Student: The target is the ribonuclease P protein component from Acidobacteriota: MRPDPRLRKRSEFQLVYNRGMRVPGRFVVLFGLAHTGGACRLGITVSRKVGTAVVRNRARRRIRELFRRQPATSLFAGDVVVNARRACAGVRWSELEQDFTQCLARLVTKAARDASQSGC
The starting nanobody, numbered sequentially along its chain, is: QVQLQESGGGLVQPGGSLRLSCAASGRTSDIPLMSWFRQAPGKEREFVAVAFKIGGLTFYADSVQGRFTVSRDDAKNTVYLQMNSLKPEDTAVYYCAIRVLIGRYRSEDYWGQGTQVTVSA

The two are predicted to dock like this:
Amino acid sequence: MRPDPRLRKRSEFQLVYNRGMRVPGRFVVLFGLAHTGGACRLGITVSRKVGTAVVRNRARRRIRELFRRQPATSLFAGDVVVNARRACAGVRWSELEQDFTQCLARLVTKAARDASQSGC
Amino acid sequence: QVQLQESGGGLVQPGGSLRLSCAASGRTSDIPLMSWFRQAPGKEREFVAVAFKIGGLTFYADSVQGRFTVSRDDAKNTVYLQMNSLKPEDTAVYYCAIRVLIGRYRSEDYWGQGTQVTVSA
Repeated sequence: MRPDPRLRKRSEFQLVYNRGMRVPGRFVVLFGLAHTGGACRLGITVSRKVGTAVVRNRARRRIRELFRRQPATSLFAGDVVVNARRACAGVRWSELEQDFTQCLARLVTKAARDASQSGC
Repeated sequence: QVQLQESGGGLVQPGGSLRLSCAASGRTSDIPLMSWFRQAPGKEREFVAVAFKIGGLTFYADSVQGRFTVSRDDAKNTVYLQMNSLKPEDTAVYYCAIRVLIGRYRSEDYWGQGTQVTVSA
């Protein structure tokens, strides 16, 4: 049996947006809300302003593929929402991958800093 | 499970250098990040440095930026902390911590027992 690592409810997305840490990149913005013992779960948001349904779906597929390919999908113990910026669907894969990887590493580092300072 | 062994601590004069090592053994097939924390007497534990496997990315606390260098040897599952230009305020117990993948969607953090670094005249 395979657990589904996706955020499903609007309230879960809203909690990550309201309480999570924000890391803006060039082609994505990452939001992360840490929790203990949980699986890393992915949510994806793409505004209608990004483009047509075809363009938005391509952005979602690219973000899902980034998560599937990277060992980093488990680096953040918590919920991660990835917001695609306008260029996400069309930018060269290597640039998107670099941007995403840096943002995810920054998110993980911020969580570690916050935990040590708060005594968590 | 996973065992961490820190080494390299000691007593050093201000301006001196030390190199800390932390070797991971046991179930260590995928370690996406390795990090260093420290705790001075009477203070909360604080982040020092992190080395990510992916992209070779490293990050540092502001207080050690430019003086400390974190690195990793993945063949030995070992993380190092080269500490240069040491100051009395760097005196602390230094802990290594690693994040190990235990499944596709889960990870686990392991901590060492710590090694003492003392910087005094």

Tutor: Every structure and outcome here is a computed prediction, not an experimental measurement.

Student: What happens to binding when the binder carries L to P at position 33 and R to S at position 99?

Tutor: Predicted binding deteriorates sharply. In the starting design, L33 in CDR1 and R99 in CDR3 both rest against target L75, and R99 also hydrogen-bonds to its backbone. The mutant has no reliable placement on the target, and either substitution could be responsible. The starting design remains the parent, the best design so far.

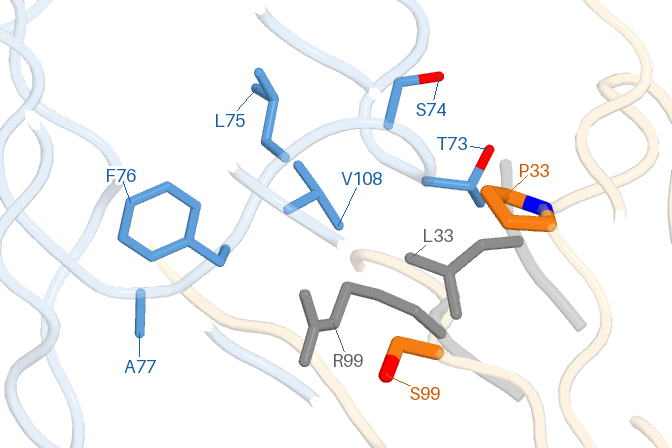
L to P at position 33 and R to S at position 99, with old side chains gray, new ones orange, and target residues including S74, L75 and F76 blue. Dashes in these pictures mark polar contacts in a single prediction; the discussion ignores those that don't recur across predictions.

Student: Would F to W at position 52 with R to Q at position 106 bind better or worse than the parent?

Tutor: Far worse, by prediction. The parent's F52, in CDR2, sits on a hydrophobic patch of target L75, A105 and V108, while its R106, in CDR3, lies against target A39. Tryptophan may be too bulky for the patch, but the mutant's binding geometry is uncertain and the two effects cannot be separated.

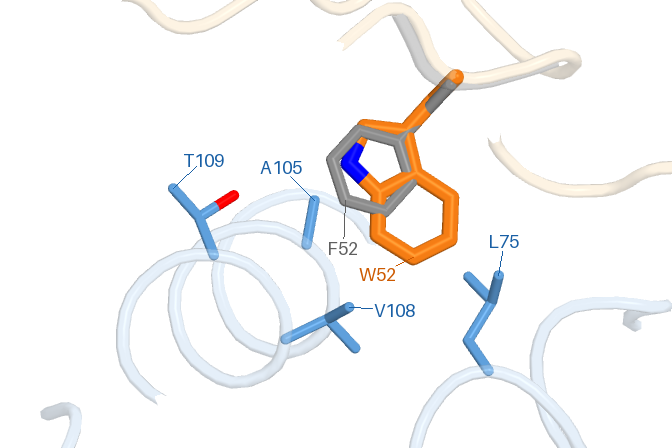
F to W at position 52, laid onto the parent's pose beside target L75, A105 and V108.

Student: Might F to I at position 52 with R to L at position 106 be expected to bind more poorly?

Tutor: Yes, much poorer binding is expected. Isoleucine keeps position 52 hydrophobic but lacks the flat ring that spans target L75, A105 and V108, and leucine offers target A39 a shorter, uncharged neighbour. Either loss might matter, and no dependable complex emerges to show which.

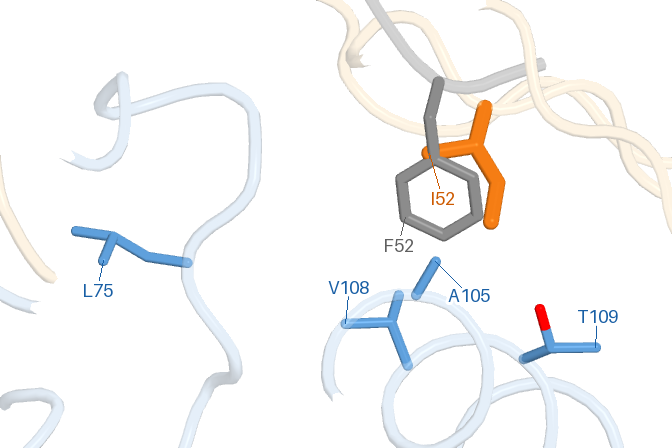
F to I at position 52, with target L75, A105, V108 and T109.

Student: Give me a call on R to S at position 99 alone: keep, cut, or indifferent?

Tutor: Cut; computed binding worsens greatly, even with binder L33 intact. The mutant cannot be placed with any certainty. Serine is probably too short to replace an arginine that both leans on target L75 and donates a hydrogen bond to its backbone.

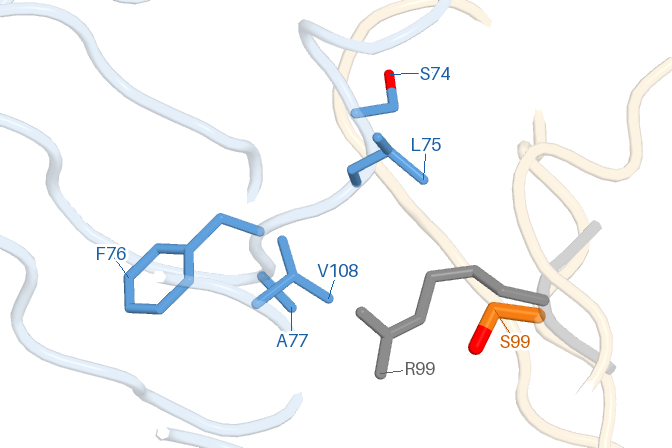
R to S at position 99, laid onto the parent's pose near target S74, L75 and F76.

Student: How does binding respond to I to H at position 54 with L to Y at position 101?

Tutor: It is predicted to deteriorate severely. The parent's I54 meets target Q70 and T101, and its L101 meets target P71. Both aliphatic side chains become more polar rings, which may fit these spots poorly, though without a trustworthy structure for the mutant I cannot single out either.

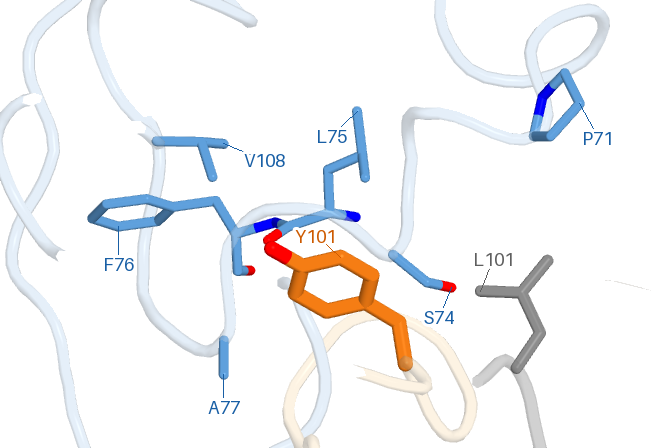
L to Y at position 101, laid onto the parent's pose near target P71, S74 and L75.

Student: Would Y to I at position 105 with R to Y at position 106 bind better or worse?

Tutor: Much worse than the parent, as modelled. Binder Y105 lies against target P5 and shares a backbone-to-backbone hydrogen bond with target C40, while binder R106 contacts target A39. Isoleucine branches close to the backbone and might disturb that pairing, but the mutant finds no convincing arrangement, and neither substitution is isolated.

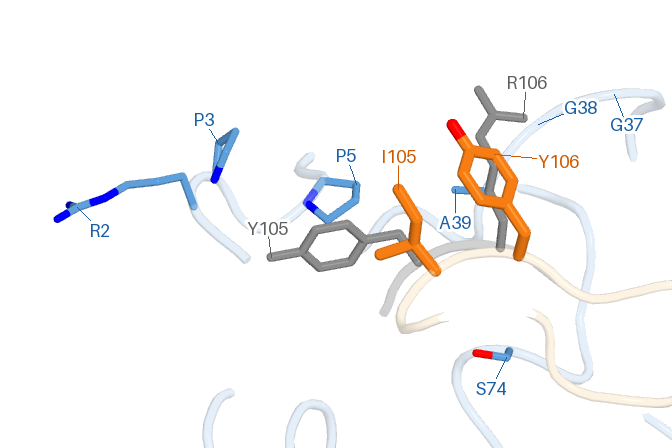
Y to I at position 105 and R to Y at position 106, with target P3, P5, G38 and A39.

Student: Might R to Y at position 99 with S to R at position 107 bind more poorly?

Tutor: Yes, far poorer binding is expected. The parent's R99 and S107 hydrogen-bond to the target backbone at L75 and S74, respectively. Tyrosine and arginine can donate hydrogen bonds too, but presumably not from the same distances and angles. Where they would actually sit is unresolved.

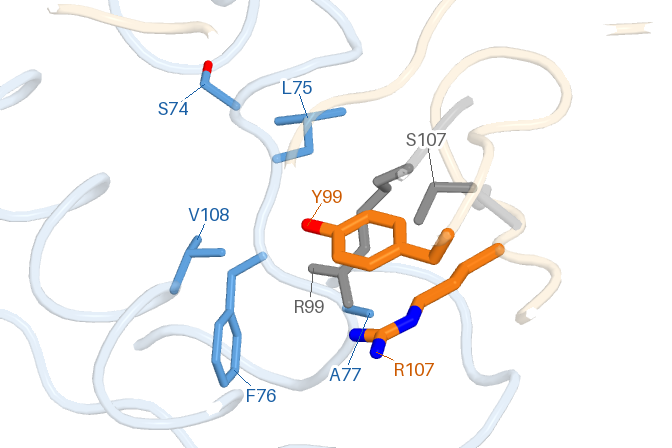
R to Y at position 99 and S to R at position 107, with target S74, L75, F76 and A77.

Student: What is your call on R to S at position 106: keep, cut, or indifferent?

Tutor: Cut; predicted binding worsens greatly, and the mutant has no clear binding mode. Serine may be too small to cover the target loop at A39 as binder R106 does, although that modest contact hardly explains so large a drop.

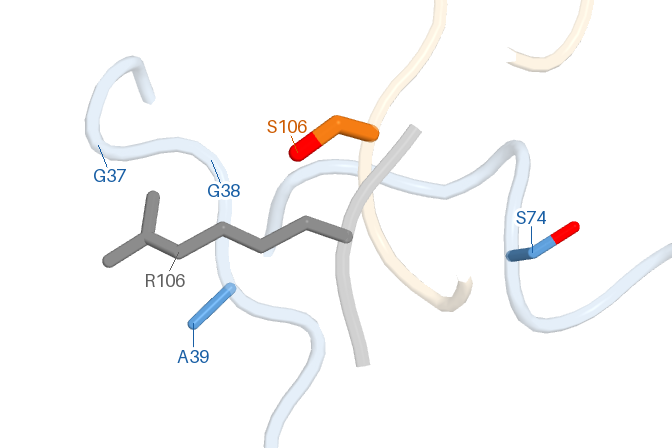
R to S at position 106, with target G37, G38 and A39.

Student: What happens when the binder carries I to Y at position 54?

Tutor: Modelled binding deteriorates. The binder still settles on the target, but Y54 lies against target P71, whereas isoleucine meets Q70 and T101. Binder R104 also ends up near target R68, bringing positive charges together. The lost contacts and this repulsion plausibly both contribute.

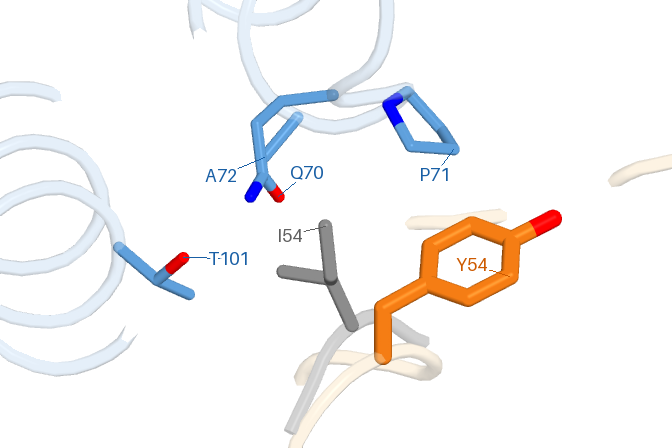
I to Y at position 54, with target Q70, P71 and T101.

Student: Would G to L at position 55 bind better or worse than the parent?

Tutor: Better, by prediction. Glycine at this CDR2 position has no side chain and no steady contact, while leucine reaches T101 on a target helix. The gain probably comes from burying more nonpolar surface, which threonine offers through its methyl group. This mutant becomes the parent.

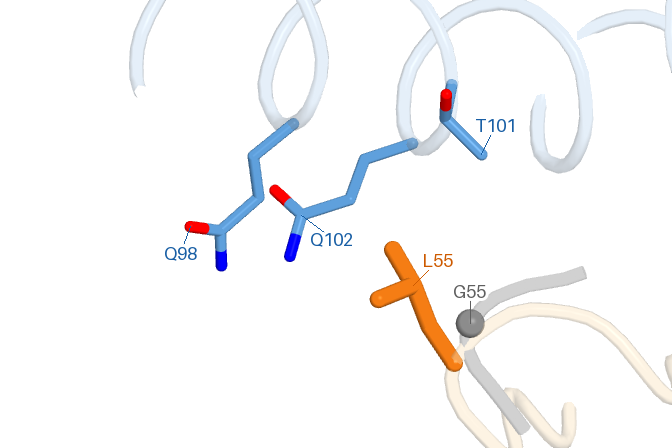
G to L at position 55, with target Q98, T101 and Q102.

Student: Might L to I at position 101 with S to D at position 107 bind more poorly than this new parent?

Tutor: Yes, a large loss is expected. The parent's L101 touches target P71 and S74, and its S107 hydrogen-bonds to the S74 backbone. Charged aspartate cannot donate a hydrogen bond as serine does, and isoleucine branches differently from leucine. Either could be the cause, since the mutant's placement is too uncertain to interpret.

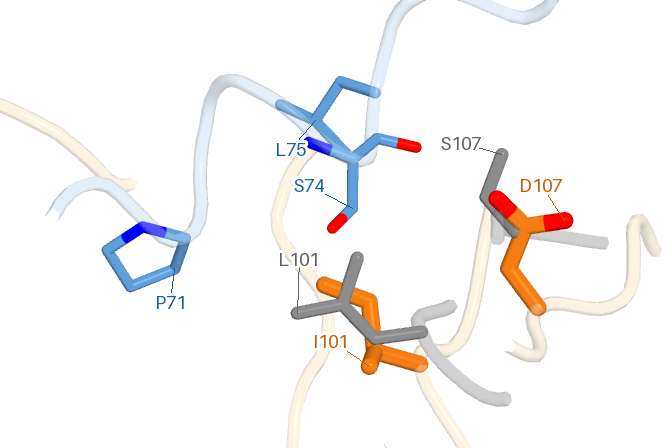
L to I at position 101 and S to D at position 107, laid onto the parent's pose near target P71, S74 and L75.

Student: Keep, cut, or indifferent for I to L at position 54 with R to G at position 99?

Tutor: Cut; computed binding worsens sharply, with no credible complex. Glycine removes the side chain that holds target L75, and since serine at position 99 is damaging alone, this is the likelier culprit. Whether leucine can replace binder I54 against target T101 remains open.

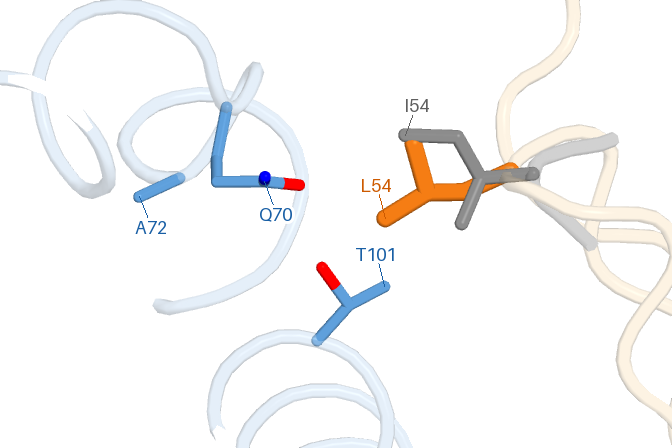
I to L at position 54, with target Q70, A72 and T101.

Student: What happens with F to L at position 52 and L to Q at position 55?

Tutor: Predicted binding deteriorates greatly. Binder L52 keeps target A105 but loses L75 and V108, and binder Q55 only grazes target T101 and Q102. Elsewhere, binder L33 leaves target L75 and framework F47 leaves target T109 and A112, while framework F37 gains target S116. Together, the substitutions seem to loosen the fit well beyond their own positions.

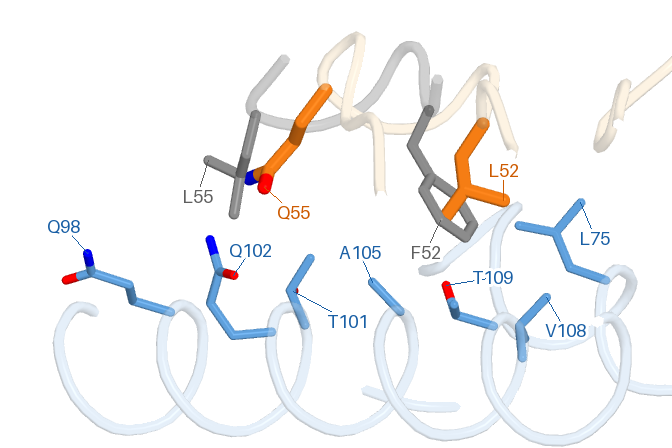
F to L at position 52 and L to Q at position 55, with target L75, T101, Q102, A105 and V108.

Student: Would Y to D at position 105 bind better or worse?

Tutor: Far worse, as computed. In this parent, Y105 nestles against target D4, P5 and F67, hydrogen-bonds to D4, and bonds through its backbone to C40 and S74. Aspartate merely brushes target R2 and A39, and neighbouring binder R106 loses its hold on target G37 and A39. The ring seems to anchor this stretch of CDR3, and a negative charge may also be unwelcome near target D4.

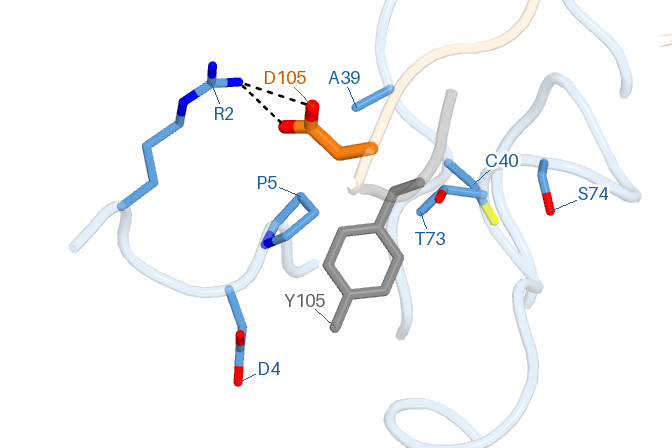
Y to D at position 105, with target R2, D4, P5, A39 and C40.

Student: Might V to R at position 50 be expected to bind more poorly?

Tutor: Yes, much poorer binding is expected. The parent's V50, in CDR2, sits against target T109. The mutant's orientation is unresolved, but a long, charged side chain probably cannot fit where a compact valine meets the helix.

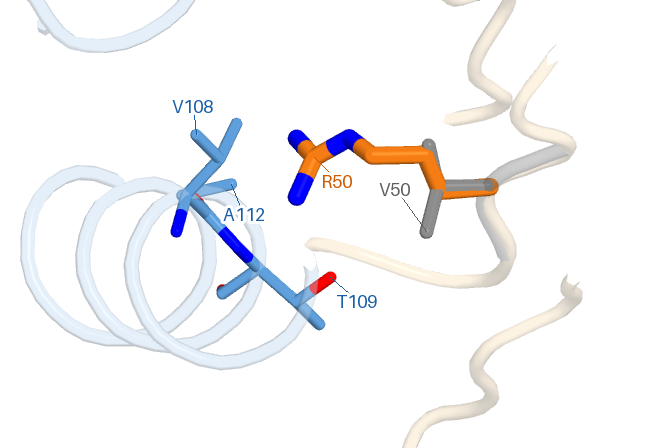
V to R at position 50, laid onto the parent's pose beside target V108, T109 and A112.

Student: Give me a call on F to W at position 52 alone: keep, cut, or indifferent?

Tutor: Cut; modelled binding worsens severely. Tryptophan by itself is enough to leave the binder without a reliable placement. As the mutants carrying isoleucine or leucine here also fare badly, albeit with other substitutions, I infer that target L75, A105 and V108 suit phenylalanine's particular size and shape.

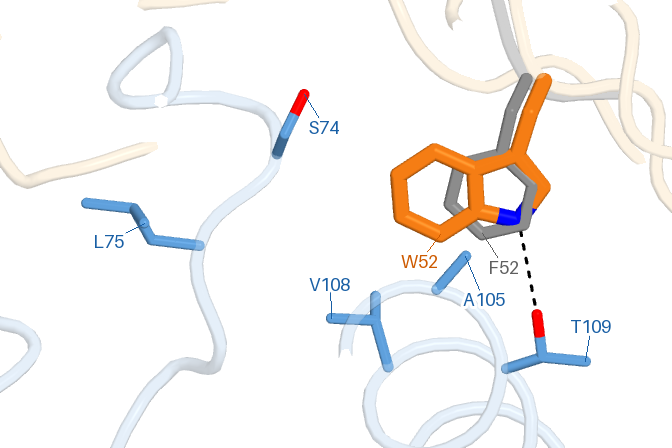
F to W at position 52, with target L75, A105, V108 and T109.

Student: What happens when the binder carries P to G at position 32 and R to Y at position 106?

Tutor: Predicted binding improves, so this mutant becomes the parent. Binder Y106 gives up arginine's hydrogen bond to the target G37 backbone but spreads over P3, G38 and A39, a surface that plausibly suits a flat ring. Binder G32 only skims target L75, where proline rests against it, yet binder I54 and L101 now reach that leucine. A backbone hydrogen bond to target S74 also passes from binder Y105 to G103. Neither substitution can take sole credit, though the result suggests that isoleucine at position 105 is the trouble in the earlier mutant containing Y106.

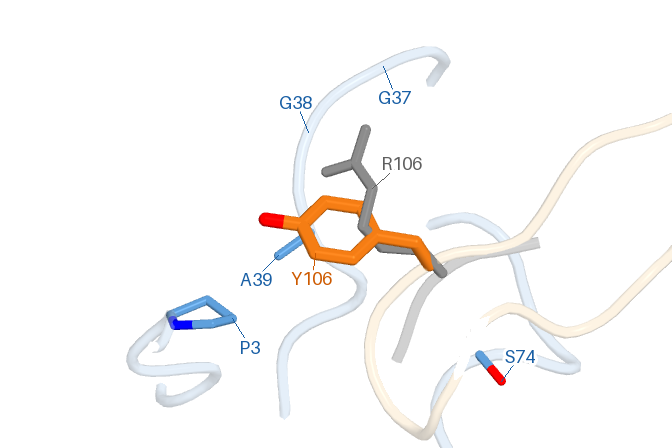
R to Y at position 106, with target P3, G37, G38 and A39.

Student: Would S to L at position 107 bind better or worse than that parent?

Tutor: Worse, by prediction. Leucine touches target L75 and A77 but forfeits serine's hydrogen bond to the S74 backbone, and binder F52, I54 and L101 all lose contact with target L75. The added hydrophobic contact apparently costs more than it brings, so the parent stands.

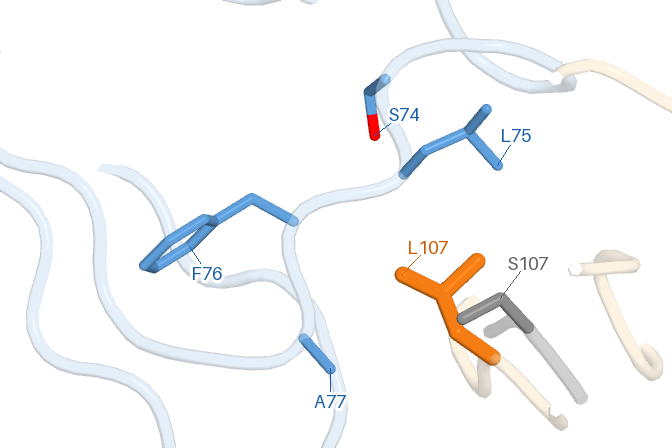
S to L at position 107, with target S74, L75, F76 and A77.

Student: Which design is best overall?

Tutor: The one carrying P to G at position 32, G to L at position 55 and R to Y at position 106. It is predicted to bind far better than the start, with a confidently modelled interface: QVQLQESGGGLVQPGGSLRLSCAASGRTSDIGLMSWFRQAPGKEREFVAVAFKILGLTFYADSVQGRFTVSRDDAKNTVYLQMNSLKPEDTAVYYCAIRVLIGRYYSEDYWGQGTQVTVSA

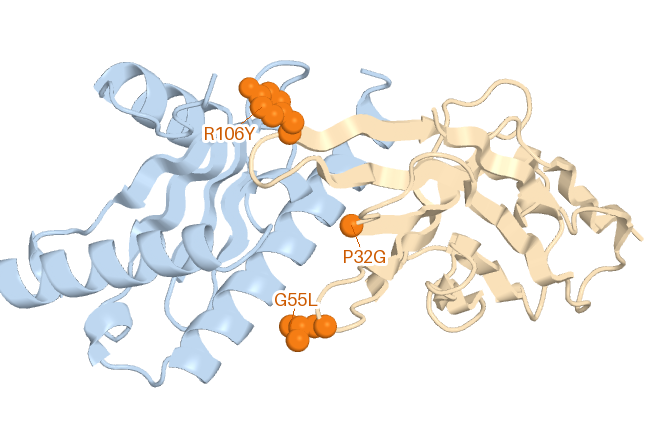
The whole final complex, with the target pale blue, the binder pale orange, and side chains that differ from the start as orange spheres.

Student: What does this target want from a binder?

Tutor: The predictions favor hydrophobic side chains around target L75, supplied by binder L33, F52, I54 and L101, together with hydrogen bonds to the nearby target backbone from a long arginine at position 99 and a small serine at position 107. Binder G103 and R104 add backbone hydrogen bonds to target S74.

Along the target helix from T101 to R113, they favor well-fitted nonpolar residues: compact valine at position 50, phenylalanine at 52, isoleucine at 54 and leucine at 55. Binder F47, L57 and F59 also line this helix, though no mutant tests them. Against the target loops at P3, P5 and G38 to C40, they favor tyrosine at position 105 and, at least alongside glycine at 32, at position 106.

They argue against shortening position 99, placing serine at 106, putting arginine at 50 or aspartate at 105, and adding bulk at 52, 54 or 107. A new contact appears to pay only when the main contacts around it survive.